Minibinder replacements against an AlpA family transcriptional regulator

The binder covers a surface formed by two helices and their connecting loop in an AlpA family transcriptional regulator from Lentibacter algarum. Small and nonpolar side chains lie in the middle of this patch, with charged ones around the rim. The 92-residue binder meets it with its own first two helices.

Target sequence: MSKITYIALDKVLNRVDGSKSTIYAKMGEGLFPSSIKIGDRRVVWIEHEIDAMTRAYLSCPSQEELKAIVKTLETKRLEVEVSDVR

Starting binder: GPTLRETLETYIRAIELFARVAREAGPRGADFYLDVAFHLVDQADRKIAAGLRSPDPDDRRAARELRPVVAREKRILTAMREEFERQLRAAQ

Modelled complex:
């Protein structure tokens, strides 16, 4: 069933085989999905967005393709939030 | 920055990428990837709508030429979702 699972940085790094500095640089360039702050101390990512990125990387996408994908994931995330506000 | 044509071609390639990912994931795994592909279609359609109104004739031409290409991608995604739904029903 579809539920949103959040994962921390260590799980992200295991899946995308990168470093903290690389992930944060990519986020600043729009090449990786933005993290979400939960409370004061937790920074997390949405698991299905990270999994979509790992699947996309297998196709060797261009930077522009990655930007389009990331923009779309972030837009989709907001549309779900609006739907849940009842 | 990129032209509207370059942007739309990028979106079309991303749509095709997620169509392949969805097909590989199969009927039980494809749902999220099809959702991503349909959202990419929506973004491309918004850019097409803006392009049709652009003062730049190159943008208007790109929007007119690529609109049917995006529409075809949408039909392919729709057919894939329907086929996967049929397969899930047959498996119940």
């Amino acid at each position: 069933m579809s539920k949103i699972t959040y994962i921390a940085l260590d799980k992200v790094l295991n899946r995308v085989d990168g470093s903290k500095s690389t992930i944060y640089a990519k986020m600043g360039e729009g090449l990786f999905p933005s993290s979400i702050k939960i409370g004061d101390r937790r920074v997390v990512w949405i698991e299905h967005e990270i999994d979509a990125m790992t699947r996309a990387y297998l196709s060797c996408p261009s930077q522009e393709e990655l930007k389009a994908i990331v923009k779309t994931l972030e837009t989709k995330r907001l549309e779900v939030e609006v739907s849940d506000v009842r | 920055g990129p032209t509207l044509r370059e942007t739309l071609e990028t979106y079309i390639r991303a749509i095709e990428l997620f169509a392949r990912v969805a097909r590989e994931a199969g009927p039980r795994g494809a749902d999220f990837y099809l959702d991503v592909a349909f959202h990419l279609v929506d973004q491309a359609d918004r850019k097409i709508a803006a392009g049709l109104r652009s003062p730049d004739p190159d943008d208007r031409r790109a929007a007119r030429e690529l609109r049917p290409v995006v529409a075809r991608e949408k039909r392919i995604l729709t057919a894939m979702r329907e086929e996967f739904e049929r397969q899930l029903r047959a498996a119940q």

All structures and binding outcomes here come from prediction, not measurement. Each mutant is made from, and compared with, the best design so far, called the baseline.

Mutant 1. His39→Glu and Gln43→Glu both lie in the binder's second helix. His39 rests on the target's Thr72, Lys76 and Glu79 and hydrogen-bonds to Glu79, while Gln43 only grazes Lys71, Thr72 and Thr75. Introduce the pair and what you get is a large decline in predicted binding. Glu39 still lies against Thr72 and Lys76, but puts a negative charge beside Glu79 in place of the hydrogen bond. Repulsion is a likely cause, although Glu43, which just brushes Lys71, may contribute.

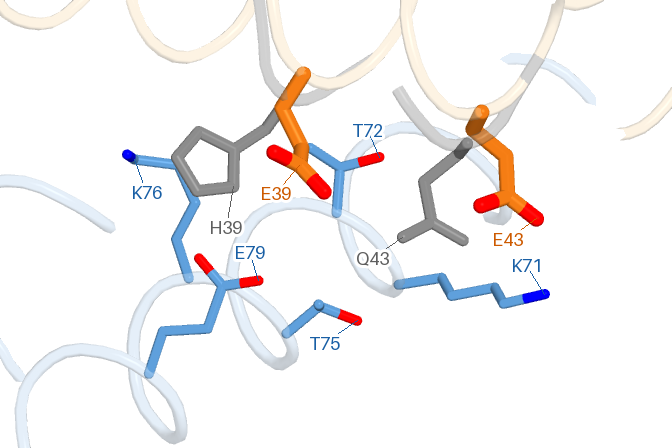
His39→Glu and Gln43→Glu near the target's Lys71, Thr72, Thr75, Lys76 and Glu79, with old side chains gray, new ones orange and target residues blue. Here and below, any dashes link polar atoms that lie close in one sampled model; the discussion ignores those that don't recur across predictions.

Mutant 2. Val21→Ile changes a first-helix residue that leans on the target's Arg55. Applied to this binder, it is predicted to be beneficial for binding. Ile21 keeps Arg55 and also reaches Ala56, although the binder's Leu17 loses touch with Ser59. The extra carbon probably fills space over the small alanine. This mutant becomes the baseline.

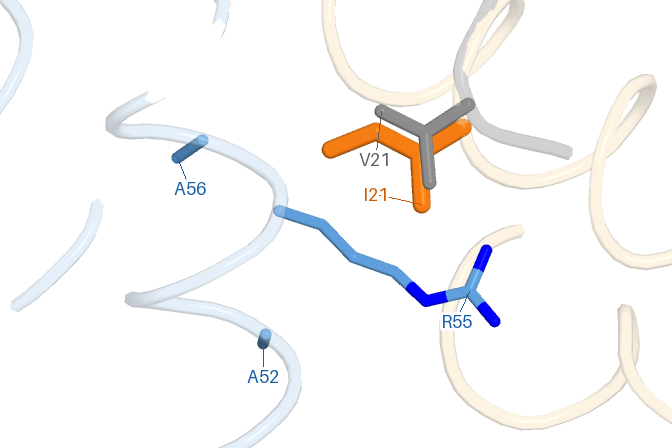
Val21→Ile beside the target's Ala52, Arg55 and Ala56.

Mutant 3. Tyr33→Gly removes a second-helix ring that covers the target's Ala52 and Arg55 and hydrogen-bonds to Arg55. In the prediction, the binder underperforms the baseline by a wide margin. No reliable bound arrangement emerges. Glycine offers neither packing surface nor a hydroxyl, and it may also loosen the helix.

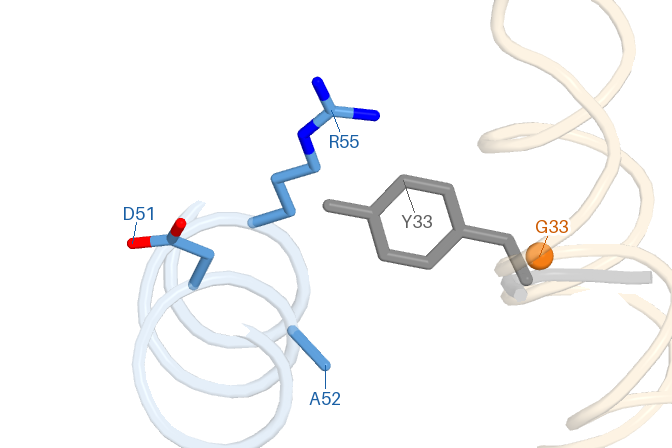
Tyr33→Gly beside the target's Asp51, Ala52 and Arg55.

Mutant 4. Asp35→Gly and Leu40→Lys alter the second helix, where Asp35 forms a salt bridge with the target's Lys76 and Leu40 sits on Ala68 and Thr72. Per the model, the pair probably lowers affinity sharply. The binder can no longer be placed with confidence. Removing the salt bridge or putting a charge on a largely nonpolar patch could each be responsible.

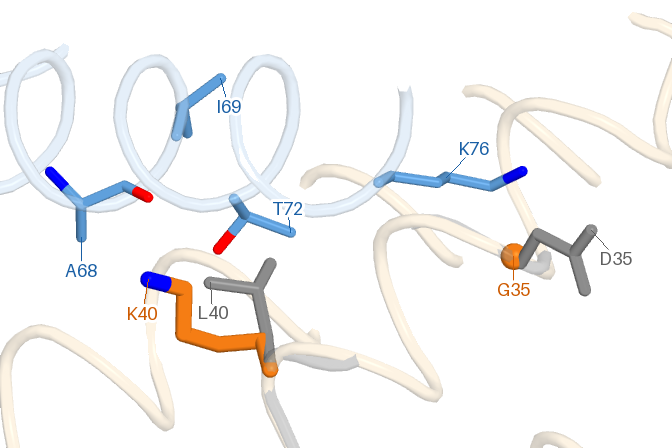
Leu40→Lys and Asp35→Gly, laid onto the earlier design's pose, with the target's Ala68, Ile69, Thr72 and Lys76.

Mutant 5. Ala25→Glu lengthens a first-helix residue that only skims the target's Arg55. This variant should bind about as well as the baseline. Glu25 makes a salt bridge with Arg55, but an ion pair at the rim may gain little over contact with water. The baseline keeps Ala25.

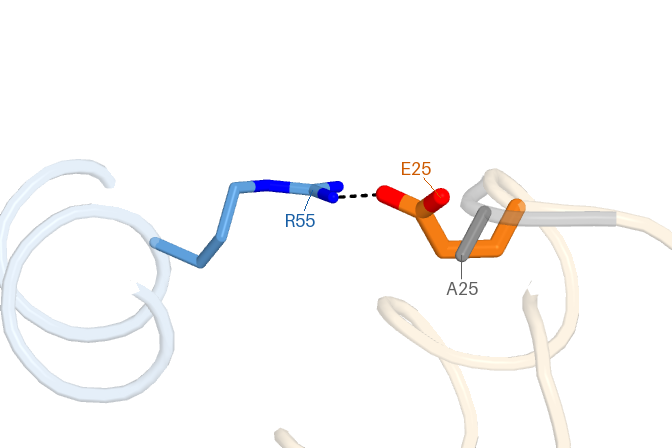
Ala25→Glu beside the target's Arg55.

Mutant 6. Tyr33→Phe and His39→Phe replace the binder residues that hydrogen-bond to the target's Arg55 and Glu79, respectively. Introduce both and the computed result is a steep decline in binding. Phe33 still covers Ala52 and Arg55, and Phe39 lies against Thr75, Lys76 and Glu79, but neither can make those bonds. The binder shifts: its Leu17 gains Glu65 and Ile69 and its Phe18 gains Thr72, while its Thr10 and Tyr11 lose Glu64, Glu65 and Ala68. The polar groups may help position the helices, though their separate roles are untested.

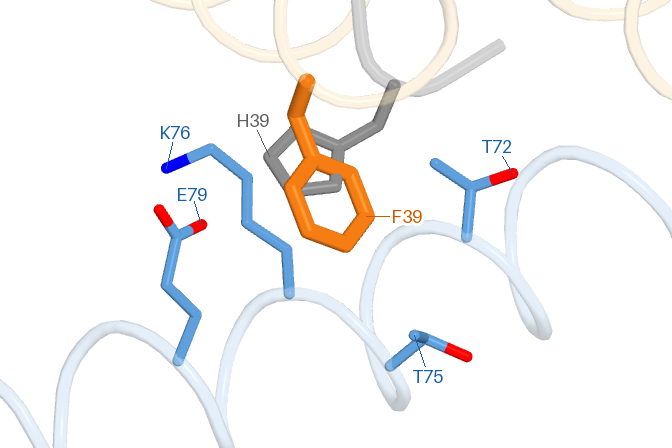
His39→Phe among the target's Thr72, Thr75, Lys76 and Glu79.

Mutant 7. Ala37→Gly and Gln43→Gly trim the second helix. Ala37 has no persistent target contact, and in the current baseline Gln43 hydrogen-bonds to the target's Thr72. Together they are predicted to be beneficial for binding. Neither glycine makes steady contact, and glycine usually destabilizes helices, so the gain is unexplained and cannot be assigned to either one. Both are carried into the new baseline.

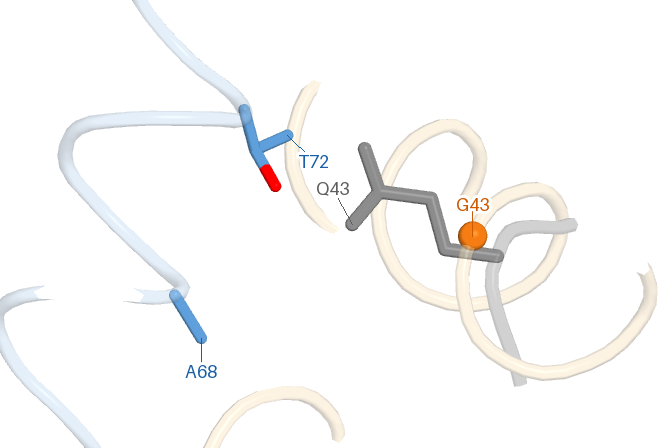
Gln43→Gly near the target's Ala68 and Thr72.

Mutant 8. Ala25→Gln returns to the binder position at the edge of the target's Arg55. Assessed computationally, the binder underperforms the baseline. Gln25 touches Arg55 as lightly as alanine does, so the contacts do not account for the decline.

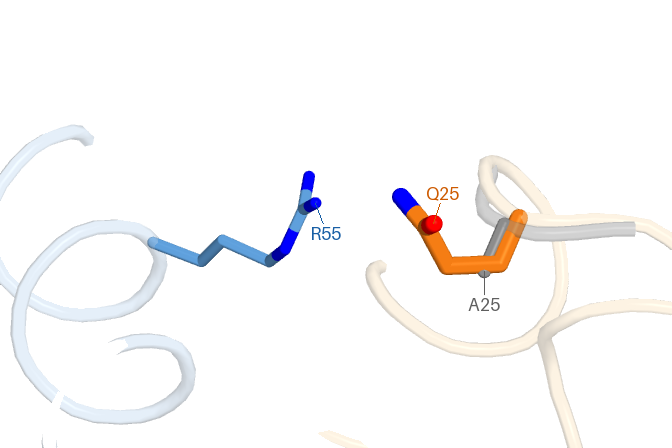
Ala25→Gln beside the target's Arg55.

Mutant 9. Leu17→Gln changes a first-helix side chain that rests on the target's Ala56. Per the model, it probably lowers affinity a great deal. No trustworthy pose is found. A likely reason is that the amide gives up water on entering a nonpolar site and finds no partner there.

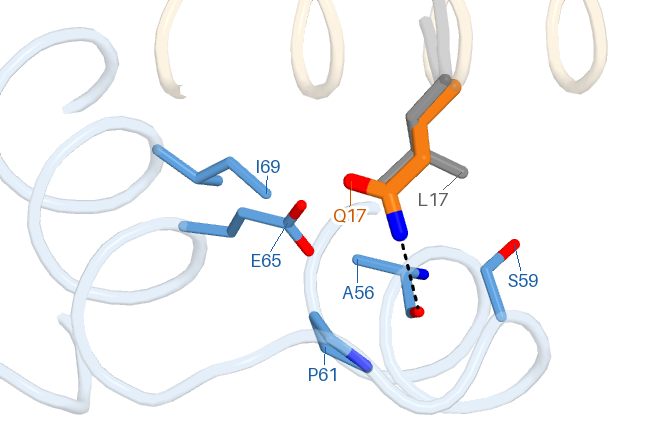
Leu17→Gln with the target's Ala56, Ser59, Pro61, Glu65 and Ile69.

Mutant 10. Leu17→Ile swaps the same leucine over the target's Ala56 for its isomer. This variant should bind more tightly than the baseline. Ile17 touches both Ala56 and Ser59, and the binder's Ala14 now meets Ile69. Branching nearer the backbone seems to give a closer fit while keeping the site nonpolar. Ile17 joins the baseline.

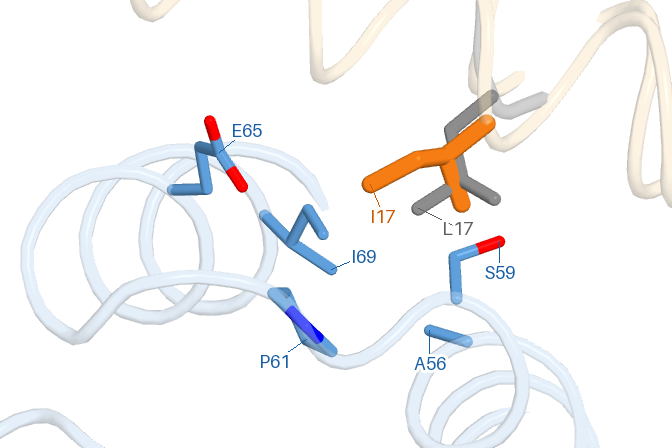
Leu17→Ile with the target's Ala56, Ser59, Pro61, Glu65 and Ile69.

Mutant 11. Phe32→His changes a second-helix ring set against the target's His48, Leu73 and Lys76, and Pro68→Glu changes a third-helix residue with no lasting target contact. Make both replacements and predicted binding declines. His32 contacts and hydrogen-bonds to His48 but loses Leu73 and Lys76, while Glu68 still makes no steady contact. Lost nonpolar packing is a plausible cause, though an effect from position 68 cannot be excluded.

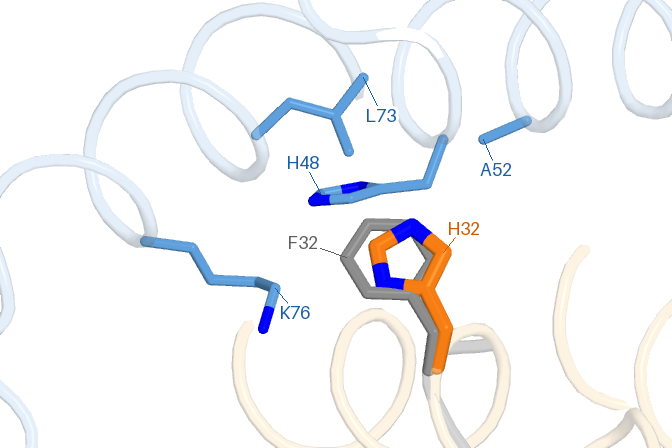
Phe32→His among the target's His48, Ala52, Leu73 and Lys76.

Mutant 12. Arg20→Lys replaces a first-helix residue that only brushes the target's Ser59. Applied to this binder, it is predicted to be neutral for binding. Lys20 keeps the charge and the same glancing contact, which suggests that little depends on the choice between them. Arg20 stays.

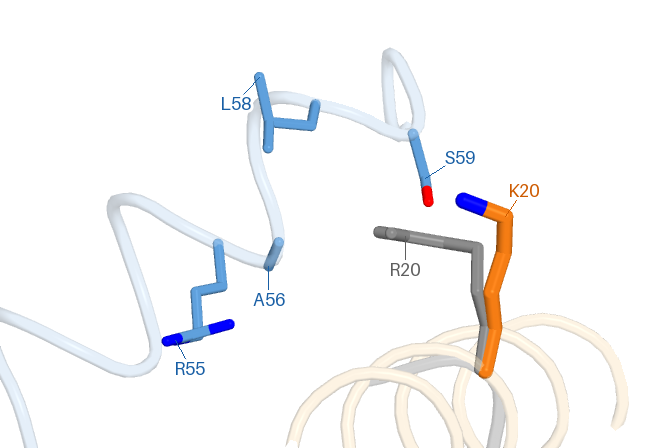
Arg20→Lys near the target's Arg55, Ala56, Leu58 and Ser59.

Mutant 13. Phe18→Tyr adds a hydroxyl to the first-helix ring that lies against the target's Ala52 and Ile69. As modelled, the binder falls far short of the baseline. Tyr18 keeps both contacts, adds Ala56 and hydrogen-bonds to the backbone of Ala52. These gains do not explain the result, but crowding or the cost of burying a hydroxyl may outweigh them.

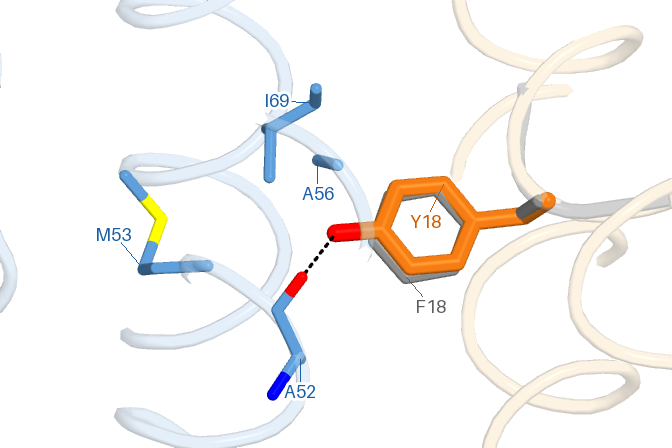
Phe18→Tyr among the target's Ala52, Met53, Ala56 and Ile69.

Mutant 14. Leu40→Ile reshapes the second-helix side chain on the target's Ala68 and Thr72. Per the model, it probably does not alter affinity much. Ile40 keeps Thr72 but loses Ala68, and the binder's Ala14 comes off Ile69. The site appears to tolerate either nonpolar shape. Leu40 is retained.

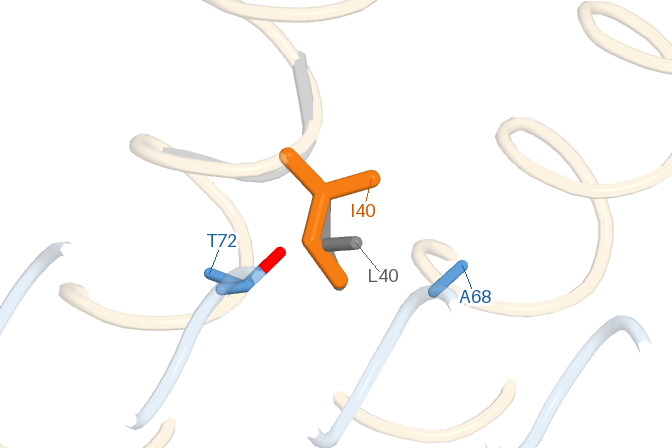
Leu40→Ile beside the target's Ala68 and Thr72.

Mutant 15. Phe32→Gln, this time with no second replacement, removes the ring that spans the target's His48, Leu73 and Lys76. This variant should bind less tightly than the baseline. Gln32 only grazes His48, and the binder's Asp35 loses its salt bridge with Lys76. As with histidine, a smaller polar side chain seems unable to cover this site.

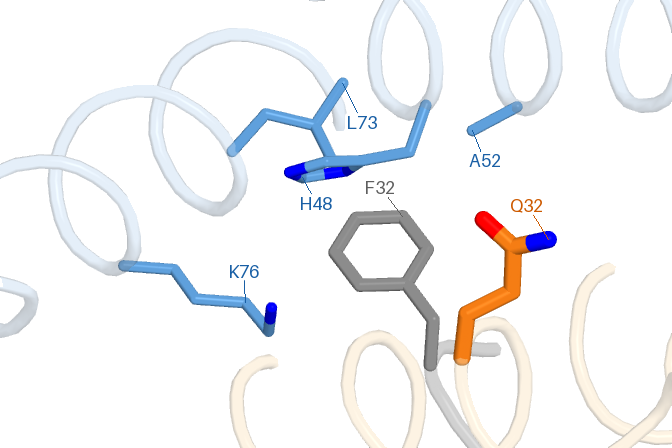
Phe32→Gln among the target's His48, Ala52, Leu73 and Lys76.

Mutant 16. Arg13→Lys and Ile21→Arg both lie in the first helix. Arg13 packs against the target's Glu65 and forms a salt bridge with it, while Ile21 covers Arg55 and Ala56. Introduce the pair and what you get is a large drop in predicted binding. The binder takes a different pose, with Lys13 making no steady contact and Arg21 lying on Cys60 and hydrogen-bonding to the backbone of Cys60 and Pro61. Repulsion from Arg55 may drive the move, but the lost salt bridge could matter too.

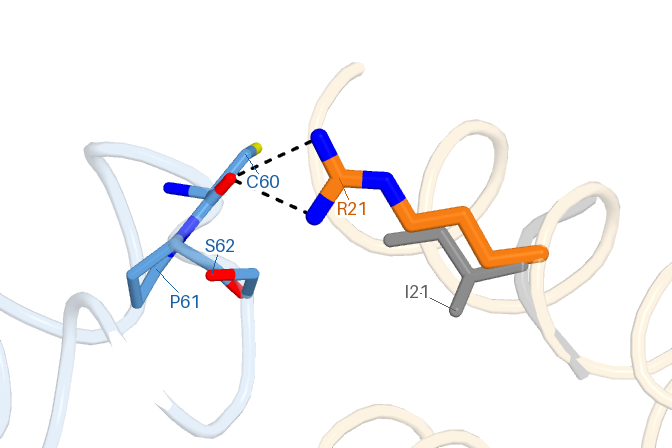
Ile21→Arg, with the old binder laid onto the new pose, near the target's Cys60, Pro61 and Ser62.

The best design overall is mutant 10, which carries Leu17→Ile, Val21→Ile, Ala37→Gly and Gln43→Gly. It is predicted to bind far better than the starting binder, and its interface is modelled with confidence.

Final binder: GPTLRETLETYIRAIEIFARIAREAGPRGADFYLDVGFHLVDGADRKIAAGLRSPDPDDRRAARELRPVVAREKRILTAMREEFERQLRAAQ

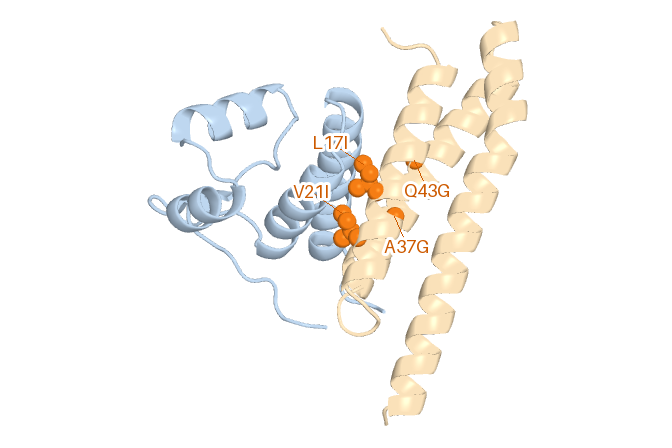
The whole final complex, with the target pale blue, the binder pale orange and side chains that differ from the start as orange spheres.

Against this target, the predictions favor a closely fitted nonpolar center. Isoleucine suits binder positions 17 and 21, over the target's Arg55, Ala56 and Ser59. Phenylalanine suits position 18, against Ala52 and Ile69, and position 32, against His48, Leu73 and Lys76. Position 40, over Thr72, takes leucine or isoleucine.

At the rim, the predictions favor keeping the binder's Tyr33 against the target's Arg55, Arg13 with Glu65, Asp35 with Lys76 and His39 with Glu79, although the last three are changed only in double mutants. They disfavor glutamine at binder positions 17, 25 and 32, tyrosine at 18 and glycine at 33, and they suggest caution with charge at 21 or 40 and with an acid at 39. A new hydrogen bond or salt bridge is not by itself enough to improve predicted binding.